The target is the bacterial exodeoxyribonuclease 7 small subunit.

Target sequence: MDQTIKDFEAAIAELESIVKKLEEGDLPLETSLQLYERGVQLSRFCHTRLEEAERRIEILNERGELKPPPATFGEDEDNT

Starting antibody Fv, numbered sequentially along each chain: VH: EVTLKESGPALVKPTQTLTLTCTFSGFSLSDIGESVGWIRQPPGKALEWLANIDSGDEKYYNPSLKNRLTISKDTSKNQVVLTMTNMDPVDTATYYCARFQLKGKFVWGQGTMVTVSS VL: DIQMTQSPSSLSASVGDRVTITCLASEDIVFFLAWYQQKPGKAPKLLIYATSTLQSGVPSRFSGSGSGTDYTLTISSLQPEDFATYYCQQYLKYPWTFGGGTKVEIK

Co-folded model of the target and the binder:
């Protein structure tokens, strides 16, 4: 199961929906505040997941590969 | 615990004005994020939202009924009042008041049946 | 105004069955969707809010899912006490609107 990727994509989609509804400007104050609060929570979640992904890429690079390539994190990132 | 109770007449004649009072406890409508609303349900039919009033005294009405509805609050008495003018037999329903705190505190009163007939 | 189309309008099922009730919104309601259970002569009882958050005291056989315009209430193993009418409600925009209801009968 691809829980991490699925959660990130869902979070981005929800954040986009929130932004669209807030931009429409026809919501009551309490609803707008709840959307804003949720948007902040989602933004923090997405940021954390990106930092985790960056660290995983750094770990793979540090395993002794002078490398370049795909999301499979091959032993040699340098060839791409 | 949180409770809400509706009070008002059980029988109203056509063209009369209905006044319903919601008396609640366990929360204050002066607290940010709190709101109280009214919903009705004709016998055997679906629920219909009527009006909300929030802690900032903003009032929201169902557009199909807005010329007939007035909502107000008395925060010191923990009461919300709904007035509905020009009652008609089609307005016969159970009327509920409910707390709507949007982080999941949706609590309904037991409802009061209002019959509109001659 | 956001229209809520709920289906089916009624269903019959046996104890232990998996029951699914669907609510379609006429526009994106951004997870602002609640599910209620109502038994005859009683006020509606909140089961789920925010699409999938189970209200305290509600049995875990109830679950909610969905996004955008499509939302679902699921009862994983129907019990005799689940005989009731179920309503969805969007609470994103005023006027708040309810689905037409789904009457669940136990056979």
């Amino acid at each position: 199961m691809d829980q991490t990727i699925k959660d990130f994509e869902a979070a981005i989609a929800e954040l986009e929906s929130i932004v669209k509804k807030l931009e429409e400007g026809d919501l009551p104050l309490e609803t707008s505040l709840q959307l804003y609060e949720r948007g902040v929570q989602l933004s923090r979640f997405c940021h954390t997941r990106l930092e985790e992904a960056e660290r995983r890429i750094e770990i793979l690079n540090e395993r002794g590969e002078l490398k370049p390539p795909p999301a499979t994190f091959g032993e040699d990132e340098d060839n791409t | 615990e949180v409770t809400l109770k509706e009070s008002g007449p059980a029988l109203v004649k056509p063209t009369q004005t209905l006044t319903l009072t919601c008396t609640f406890s366990g929360f204050s409508l002066s607290d940010i994020g709190e709101s109280v609303g009214w919903i009705r349900q004709p016998p055997g039919k679906a629920l219909e939202w009527l009006a909300n009033i929030d802690s900032g005294d903003e009032k929201y009405y169902n557009p199909s009924l807005k010329n007939r509805l007035t909502i107000s609050k008395d925060t010191s008495k923990n009461q919300v009042v709904l007035t509905m003018t020009n009652m008609d037999p089609v307005d016969t329903a159970t009327y509920y008041c409910a707390r709507f705190q949007l982080k999941g505190k949706f609590v309904w009163g037991q409802g009061t049946m209002v019959t509109v007939s001659s | 105004d956001i229209q809520m189309t709920q289906s089916p309008s009624s269903l019959s099922a046996s104890v232990g069955d998996r029951v699914t009730i669907t609510c379609l919104a006429s526009e994106d309601i951004v997870f602002f969707l609640a599910w209620y259970q109502q038994k005859p002569g009683k006020a509606p009882k909140l089961l789920i809010y925010a699409t999938s958050t189970l209200q305290s005291g509600v049995p875990s056989r109830f679950s909610g899912s969905g996004s955008g315009t499509d939302y679902t209430l699921t009862i994983s193993s129907l019990q005799p006490e689940d005989f009731a009418t179920y309503y969805c409600q969007q609470y994103l925009k005023y006027p708040w609107t309810f689905g037409g209801g789904t009457k669940v009968e136990i056979k």

All structures here are predicted, and every verdict on binding is computed from them rather than measured.

Step 1 changes V to Y at position L:30, F to V at L:31 and L to I at L:92 (H: and L: mark the binder's heavy and light chains; target residues have no prefix). L:V30 rests against I18, K21 and L35, L:F31 against E14, and L:L92 against K21. When introduced into this binder, the mutations severely impair predicted binding. No reliable pose emerges, so contacts cannot explain the loss. The starting design remains the parent sequence, the best so far and the base for the next step.

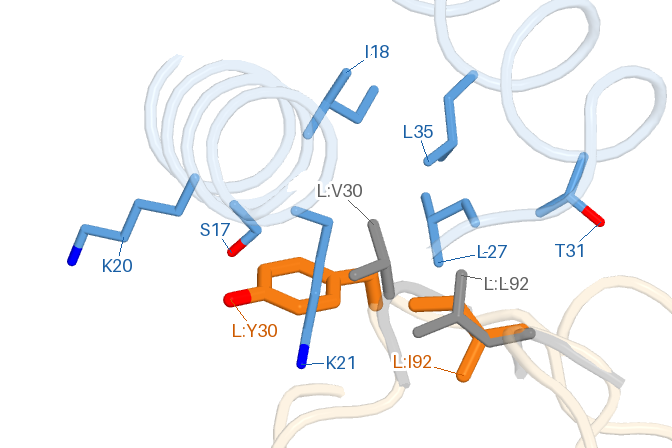
V to Y at L:30 and L to I at L:92, overlaid on the parent pose near S17, I18, K20, K21, L27, T31 and L35, with old side chains gray, new ones orange and target residues blue. The close-ups each come from a single predicted structure, whose polar contacts are dashed; a bond that most other predictions lack is treated as absent in the text.

Step 2 changes D to N at position H:54 and G to N at H:56, where neither original residue touches the target consistently. When you put these into the binder, predicted affinity holds about level. The asparagines also find no steady partner, though H:L102 now meets E30 and L:K93 meets D26. The pair is not kept.

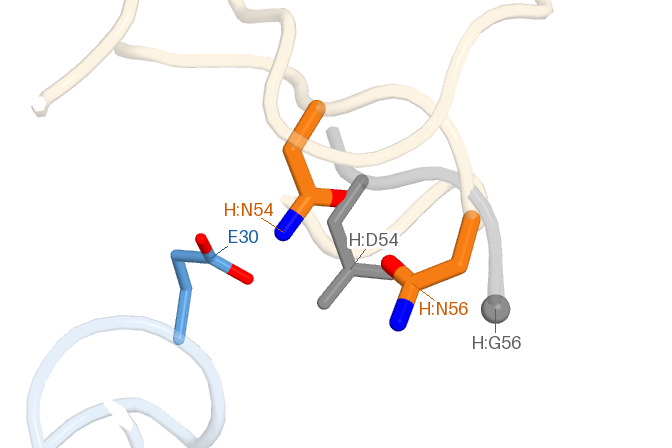
D to N at H:54 and G to N at H:56, with target E30.

Step 3 changes G to L at position H:33, E to D at L:27 and L to N at L:92. H:G33 grazes E30, L:E27 forms a salt bridge with K21 near the like-charged E24, and L:L92 leans on K21. With these mutations, the binder is expected to hold the target far less firmly. Its placement is uncertain, but a shorter acid and a polar replacement for leucine may both serve K21 poorly.

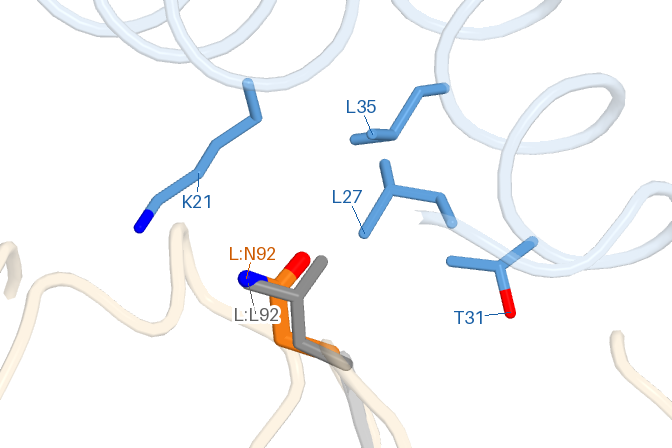
L to N at L:92, overlaid on the parent pose near K21, L27, T31 and L35.

Step 4 changes E to R at position L:27, F to L at L:31 and Y to R at L:94. The original residues pair with K21, cover E14 and lie against P28, respectively. The set is worth a look because it sharply weakens modelled binding. There is no dependable structure, though arginine at L:27 would plausibly repel the lysine that glutamate attracts.

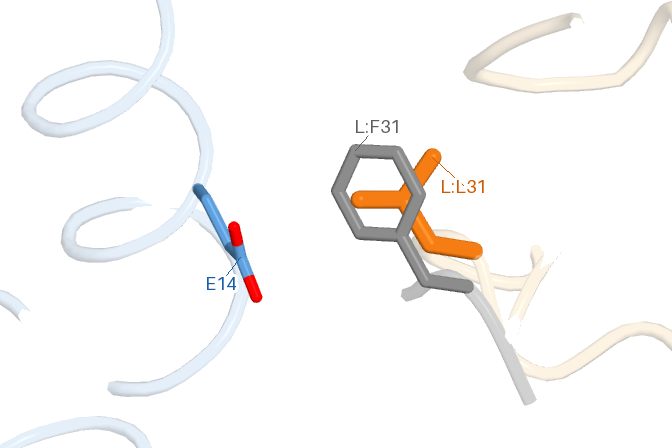
F to L at L:31, overlaid on the parent pose beside E14.

Step 5 changes Y to F at position H:60, L to P at L:92 and K to Y at L:93. H:Y60 touches P28 and L:L92 touches K21, while L:K93 bridges to E24 and lies along L27, near the like-charged K21. Summed up briefly, the prediction is much worse. The binder has no convincing placement. Proline may distort CDR-L3, and tyrosine cannot supply the charge that pairs with E24.

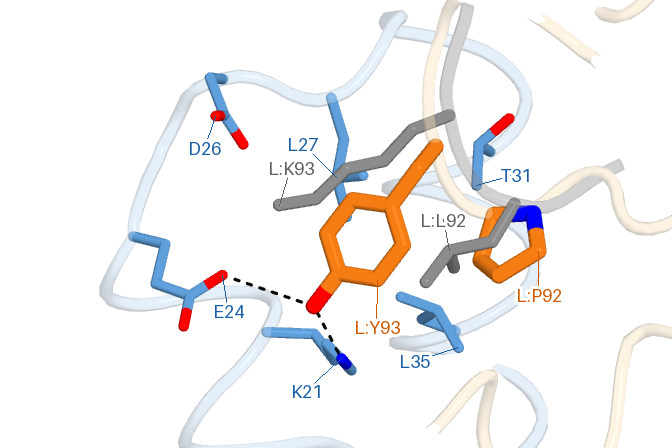
K to Y at L:93 and L to P at L:92, with K21, E24, D26, L27, T31 and L35.

Step 6 changes D to Q at position L:28, L to E at L:92 and Y to F at L:94. L:D28 hydrogen bonds to S17 and has a backbone hydrogen bond with K21, L:L92 contacts K21, and L:Y94 contacts P28. The mutations leave the predicted hold far looser than that of the parent sequence. Without a trustworthy pose, disturbed bonding to S17 and the cost of burying glutamate are only possibilities.

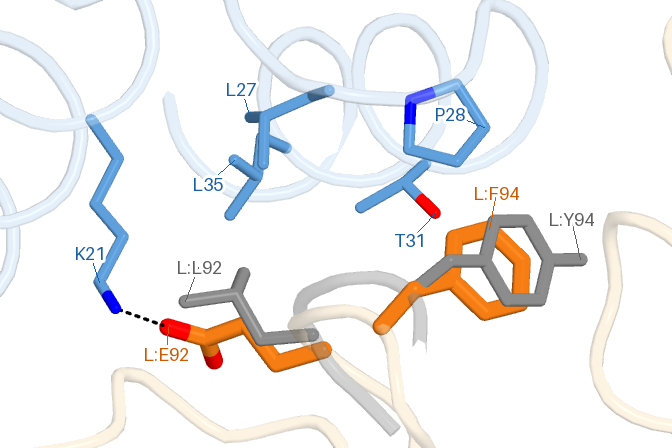
L to E at L:92 and Y to F at L:94, with K21, L27, P28, T31 and L35.

Step 7 changes D to N at position H:54, G to N at H:56 and F to Y at L:32. The heavy-chain residues lack steady contacts, while L:F32 sits against T31, Q34 and L35. Introduced together, these mutations improve predicted binding, and the variant becomes the parent sequence. L:Y32 keeps the ring's packing, reaches M1 and hydrogen bonds to Q34, whereas H:N54 and H:N56 only brush E30 and L29. Since the asparagines alone are neutral in step 2, the gain likely comes from tyrosine's added hydroxyl.

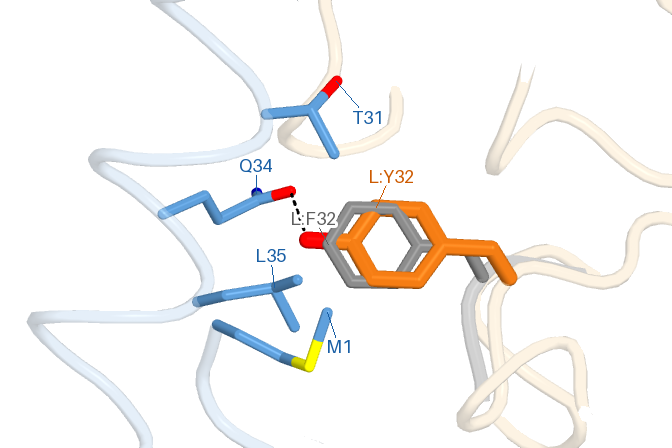
F to Y at L:32, with M1, T31, Q34 and L35.

Step 8 changes S to D at position H:55, L to H at H:102 and D to G at L:28. H:S55 skims E30, H:L102 presses on E30 and has a backbone hydrogen bond with Q34, and L:D28 bonds to S17 and K21. When you put these into the binder, computed affinity falls steeply. The pose is unresolved, but the new aspartate may repel E30, and glycine has no side chain to offer S17.

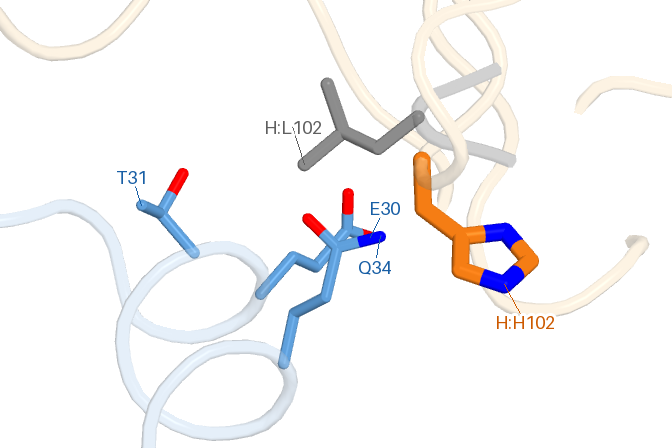
L to H at H:102, overlaid on the parent pose near E30, T31 and Q34.

Step 9 changes D to G at position L:28, S to D at L:52 and K to L at L:93. L:D28 bonds to S17 and K21, L:S52 grazes Q3, and L:K93 lies on L27 while pairing with E24 and D26. With this set, the modelled binder grips far less firmly and has no clear pose. Removing polar links on both sides of K21 is a plausible cause.

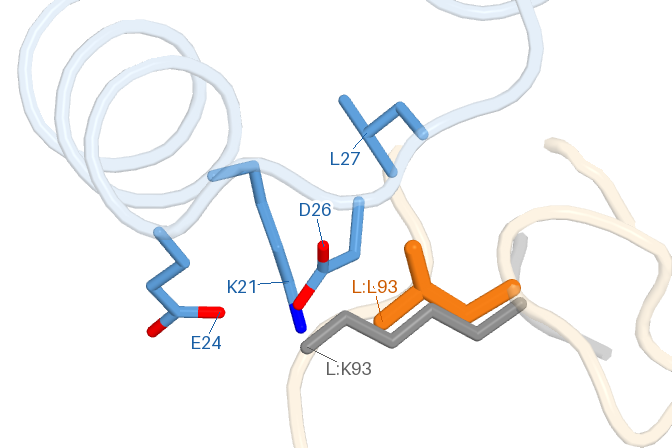
K to L at L:93, with K21, E24, D26 and L27.

Step 10 changes N to W at position H:56, A to Y at L:50 and T to Y at L:51. H:N56 brushes L29, L:A50 nestles against Q3 with a backbone hydrogen bond, and L:T51 just reaches Q3. The combination deserves a look because it greatly impairs predicted binding. The large rings may not fit where small residues sit, though no reliable structure confirms this.

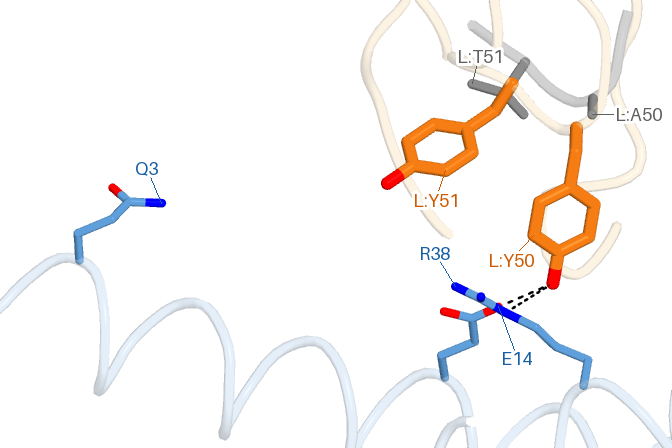
A to Y at L:50 and T to Y at L:51, with Q3, E14 and R38.

Step 11 changes N to R at position H:54 and K to R at L:93. H:N54 skims E30, while L:K93 pairs with E24 and D26 and contacts L27. In a word, the prediction is worse. H:R54 gains a salt bridge with E30. L:R93 keeps E24 and L27 and stays near K21, but trades the D26 salt bridge for hydrogen bonds to the backbone of G25 and D26. These contacts look reasonable and do not readily explain the decline.

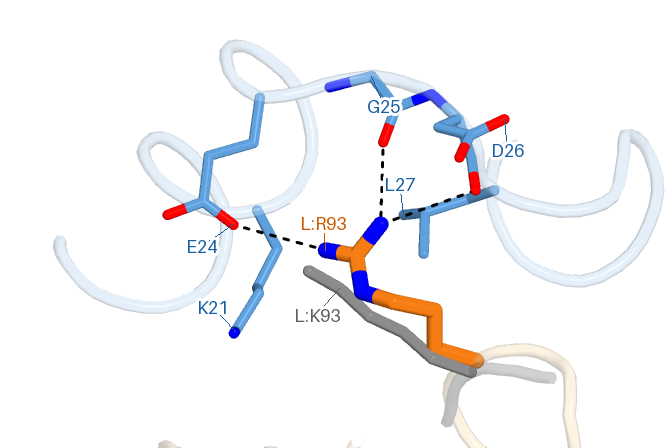
K to R at L:93, with K21, E24, G25, D26 and L27.

Step 12 changes L to Q at position H:102, D to S at L:28 and F to Y at L:31. H:L102 engages E30 and Q34, L:D28 bonds to S17 and K21, and L:F31 covers Q3 and E14. Against the parent sequence, these mutations leave the computed hold much looser. No credible pose shows which is responsible, although every set that replaces L:D28 so far fares similarly.

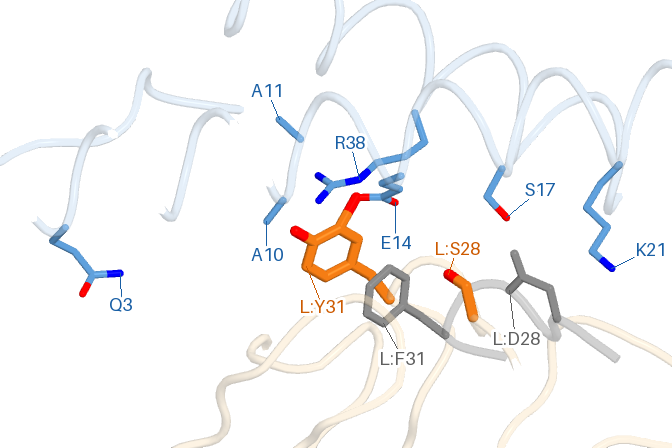
F to Y at L:31 and D to S at L:28, with Q3, A10, A11, E14, S17, K21 and R38.

Step 13 changes G to Y at position H:33 and F to H at L:31. H:G33 has a backbone hydrogen bond with E30, and L:F31 touches Q3 and E14. Once introduced, the pair improves predicted binding and enters the parent sequence. H:Y33 keeps the backbone bond, lies across E30 and Q34, and hydrogen bonds to E37. H:I32 and H:S55 also engage E30, while L:H31 retains only E14 and L:Y32 loses M1. Tyrosine filling space left by glycine seems the likelier cause, but neither mutation is tested alone.

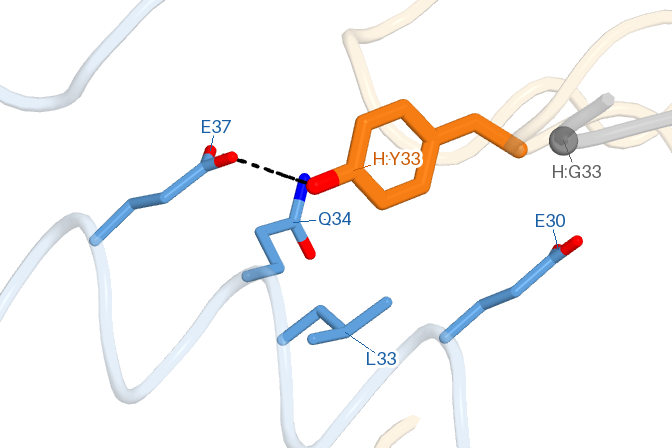
G to Y at H:33, with E30, L33, Q34 and E37.

Step 14 changes Y to W at position H:60, Q to H at H:101 and H to F at L:31. H:Y60 rests on P28, H:Q101 has no steady partner, and L:H31 touches E14. When you put these into the binder, predicted affinity rises, giving a new parent sequence. H:W60 spreads over D26, L27 and P28, the restored L:F31 meets M1, Q3 and E14, and H:H101 makes no lasting contact. Nearby, H:I32 shifts from E30 to L33, H:N54 replaces H:S55 in bonding to E30, and H:E58 meets P28. Broader aromatic packing at H:60, L:31 or both may account for the gain.

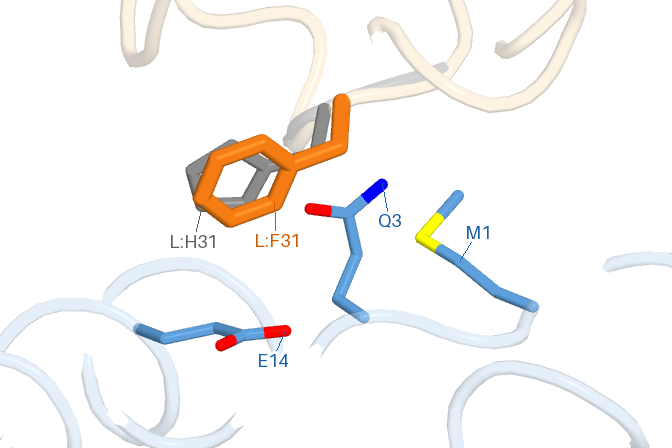
H to F at L:31, with M1, Q3 and E14.

Step 15 changes L to A at position H:102 and Y to M at L:32. H:L102 fits against E30, T31 and Q34, while L:Y32 contacts M1, T31 and L35 and hydrogen bonds to Q34. With these mutations, the binder is predicted to hold less firmly. H:A102 retains E30 and the backbone bond with Q34, and L:M32 touches only Q34. Despite some new light-chain contacts elsewhere, thinner packing around T31, Q34 and L35 probably drives the loss.

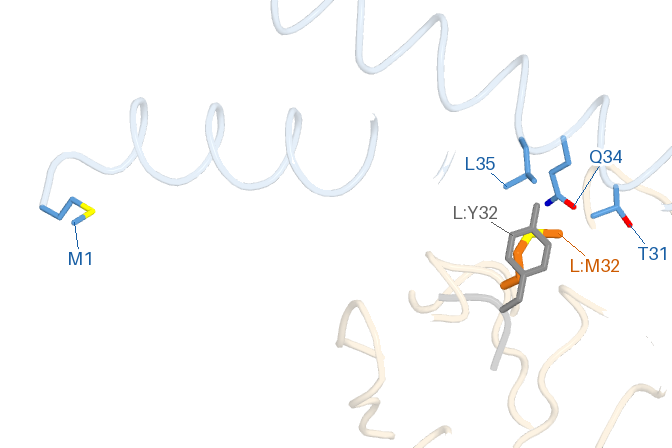
Y to M at L:32, with M1, T31, Q34 and L35.

Step 16 changes E to Y at position H:58 and A to V at L:50. H:E58 touches P28 and hydrogen bonds to the backbone of L29, near the like-charged E30. L:A50 has a backbone hydrogen bond with Q3. The pair is worth a look because it impairs modelled binding. H:Y58 has no consistent contact, L:V50 meets Q3 without the bond, and H:W60 loses L27. The lost hydrogen bonds may outweigh any relief from charge repulsion.

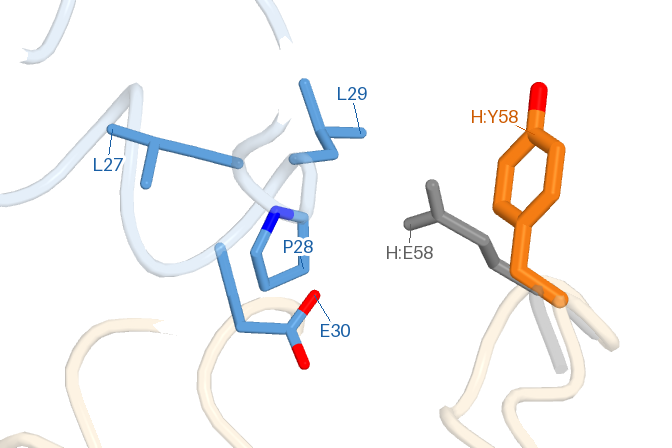
E to Y at H:58, with L27, P28, L29 and E30.

Step 17 changes L to Y at position H:102 and Y to M at L:94. H:L102 sits against E30, T31 and Q34, and L:Y94 against P28. In short, predicted binding is far worse. The binder cannot be placed reliably, but tyrosine may crowd the helix, and methionine gives up the ring that lies against proline.

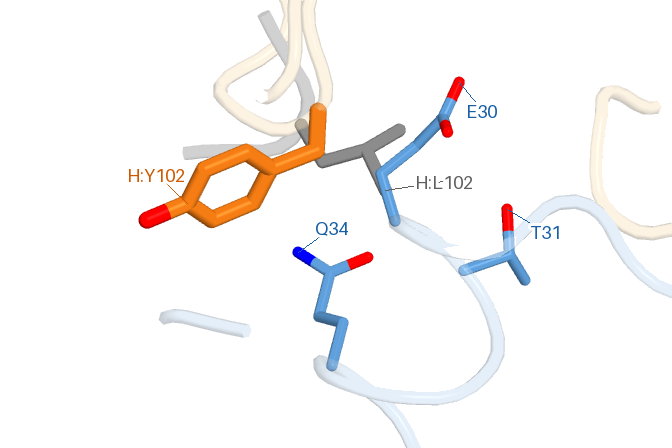
L to Y at H:102, with E30, T31 and Q34.

The best design overall comes from step 14. It carries G to Y at H:33, D to N at H:54, G to N at H:56, Y to W at H:60, Q to H at H:101 and F to Y at L:32. Its predicted binding is far better than that of the starting design, and its interface is modelled with moderate confidence.

Final sequence: VH: EVTLKESGPALVKPTQTLTLTCTFSGFSLSDIYESVGWIRQPPGKALEWLANINSNDEKWYNPSLKNRLTISKDTSKNQVVLTMTNMDPVDTATYYCARFHLKGKFVWGQGTMVTVSS VL: DIQMTQSPSSLSASVGDRVTITCLASEDIVFYLAWYQQKPGKAPKLLIYATSTLQSGVPSRFSGSGSGTDYTLTISSLQPEDFATYYCQQYLKYPWTFGGGTKVEIK

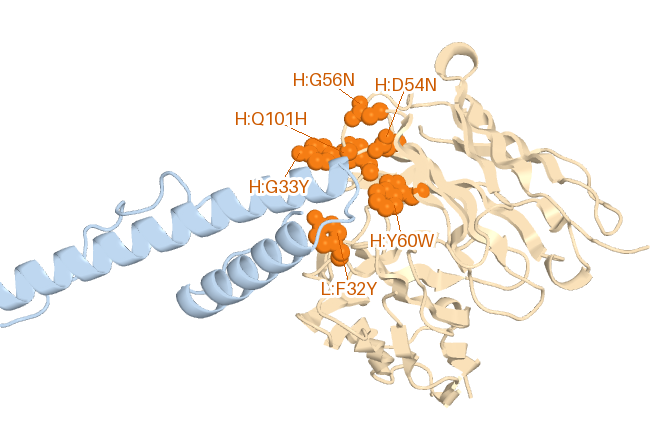
The whole final complex, with the target pale blue, the binder pale orange and side chains that differ from the start as orange spheres.

Against this target, the predictions favor aromatic residues that both pack and hydrogen bond along the helix from E30 to E37. Tyrosine at L:32, bonding to Q34, has the clearest support, and tyrosine at H:33 reaches E37. Leucine appears to suit H:102 on the same helix. The loop around P28 is best served by tryptophan at H:60, tyrosine at L:94 and glutamate at H:58.

Around S17, K21 and E24, the predictions favor keeping the acids at L:27 and L:28, lysine at L:93, and the aliphatic L:V30 and L:L92. Near Q3, the best model has phenylalanine at L:31 and a small residue at L:50. They disfavor disrupting the network around K21, replacing H:L102 and adding bulk at L:50, and a new salt bridge is no guarantee of improvement. Because the mutations come in groups, these cautions apply more firmly to the combinations than to any single residue.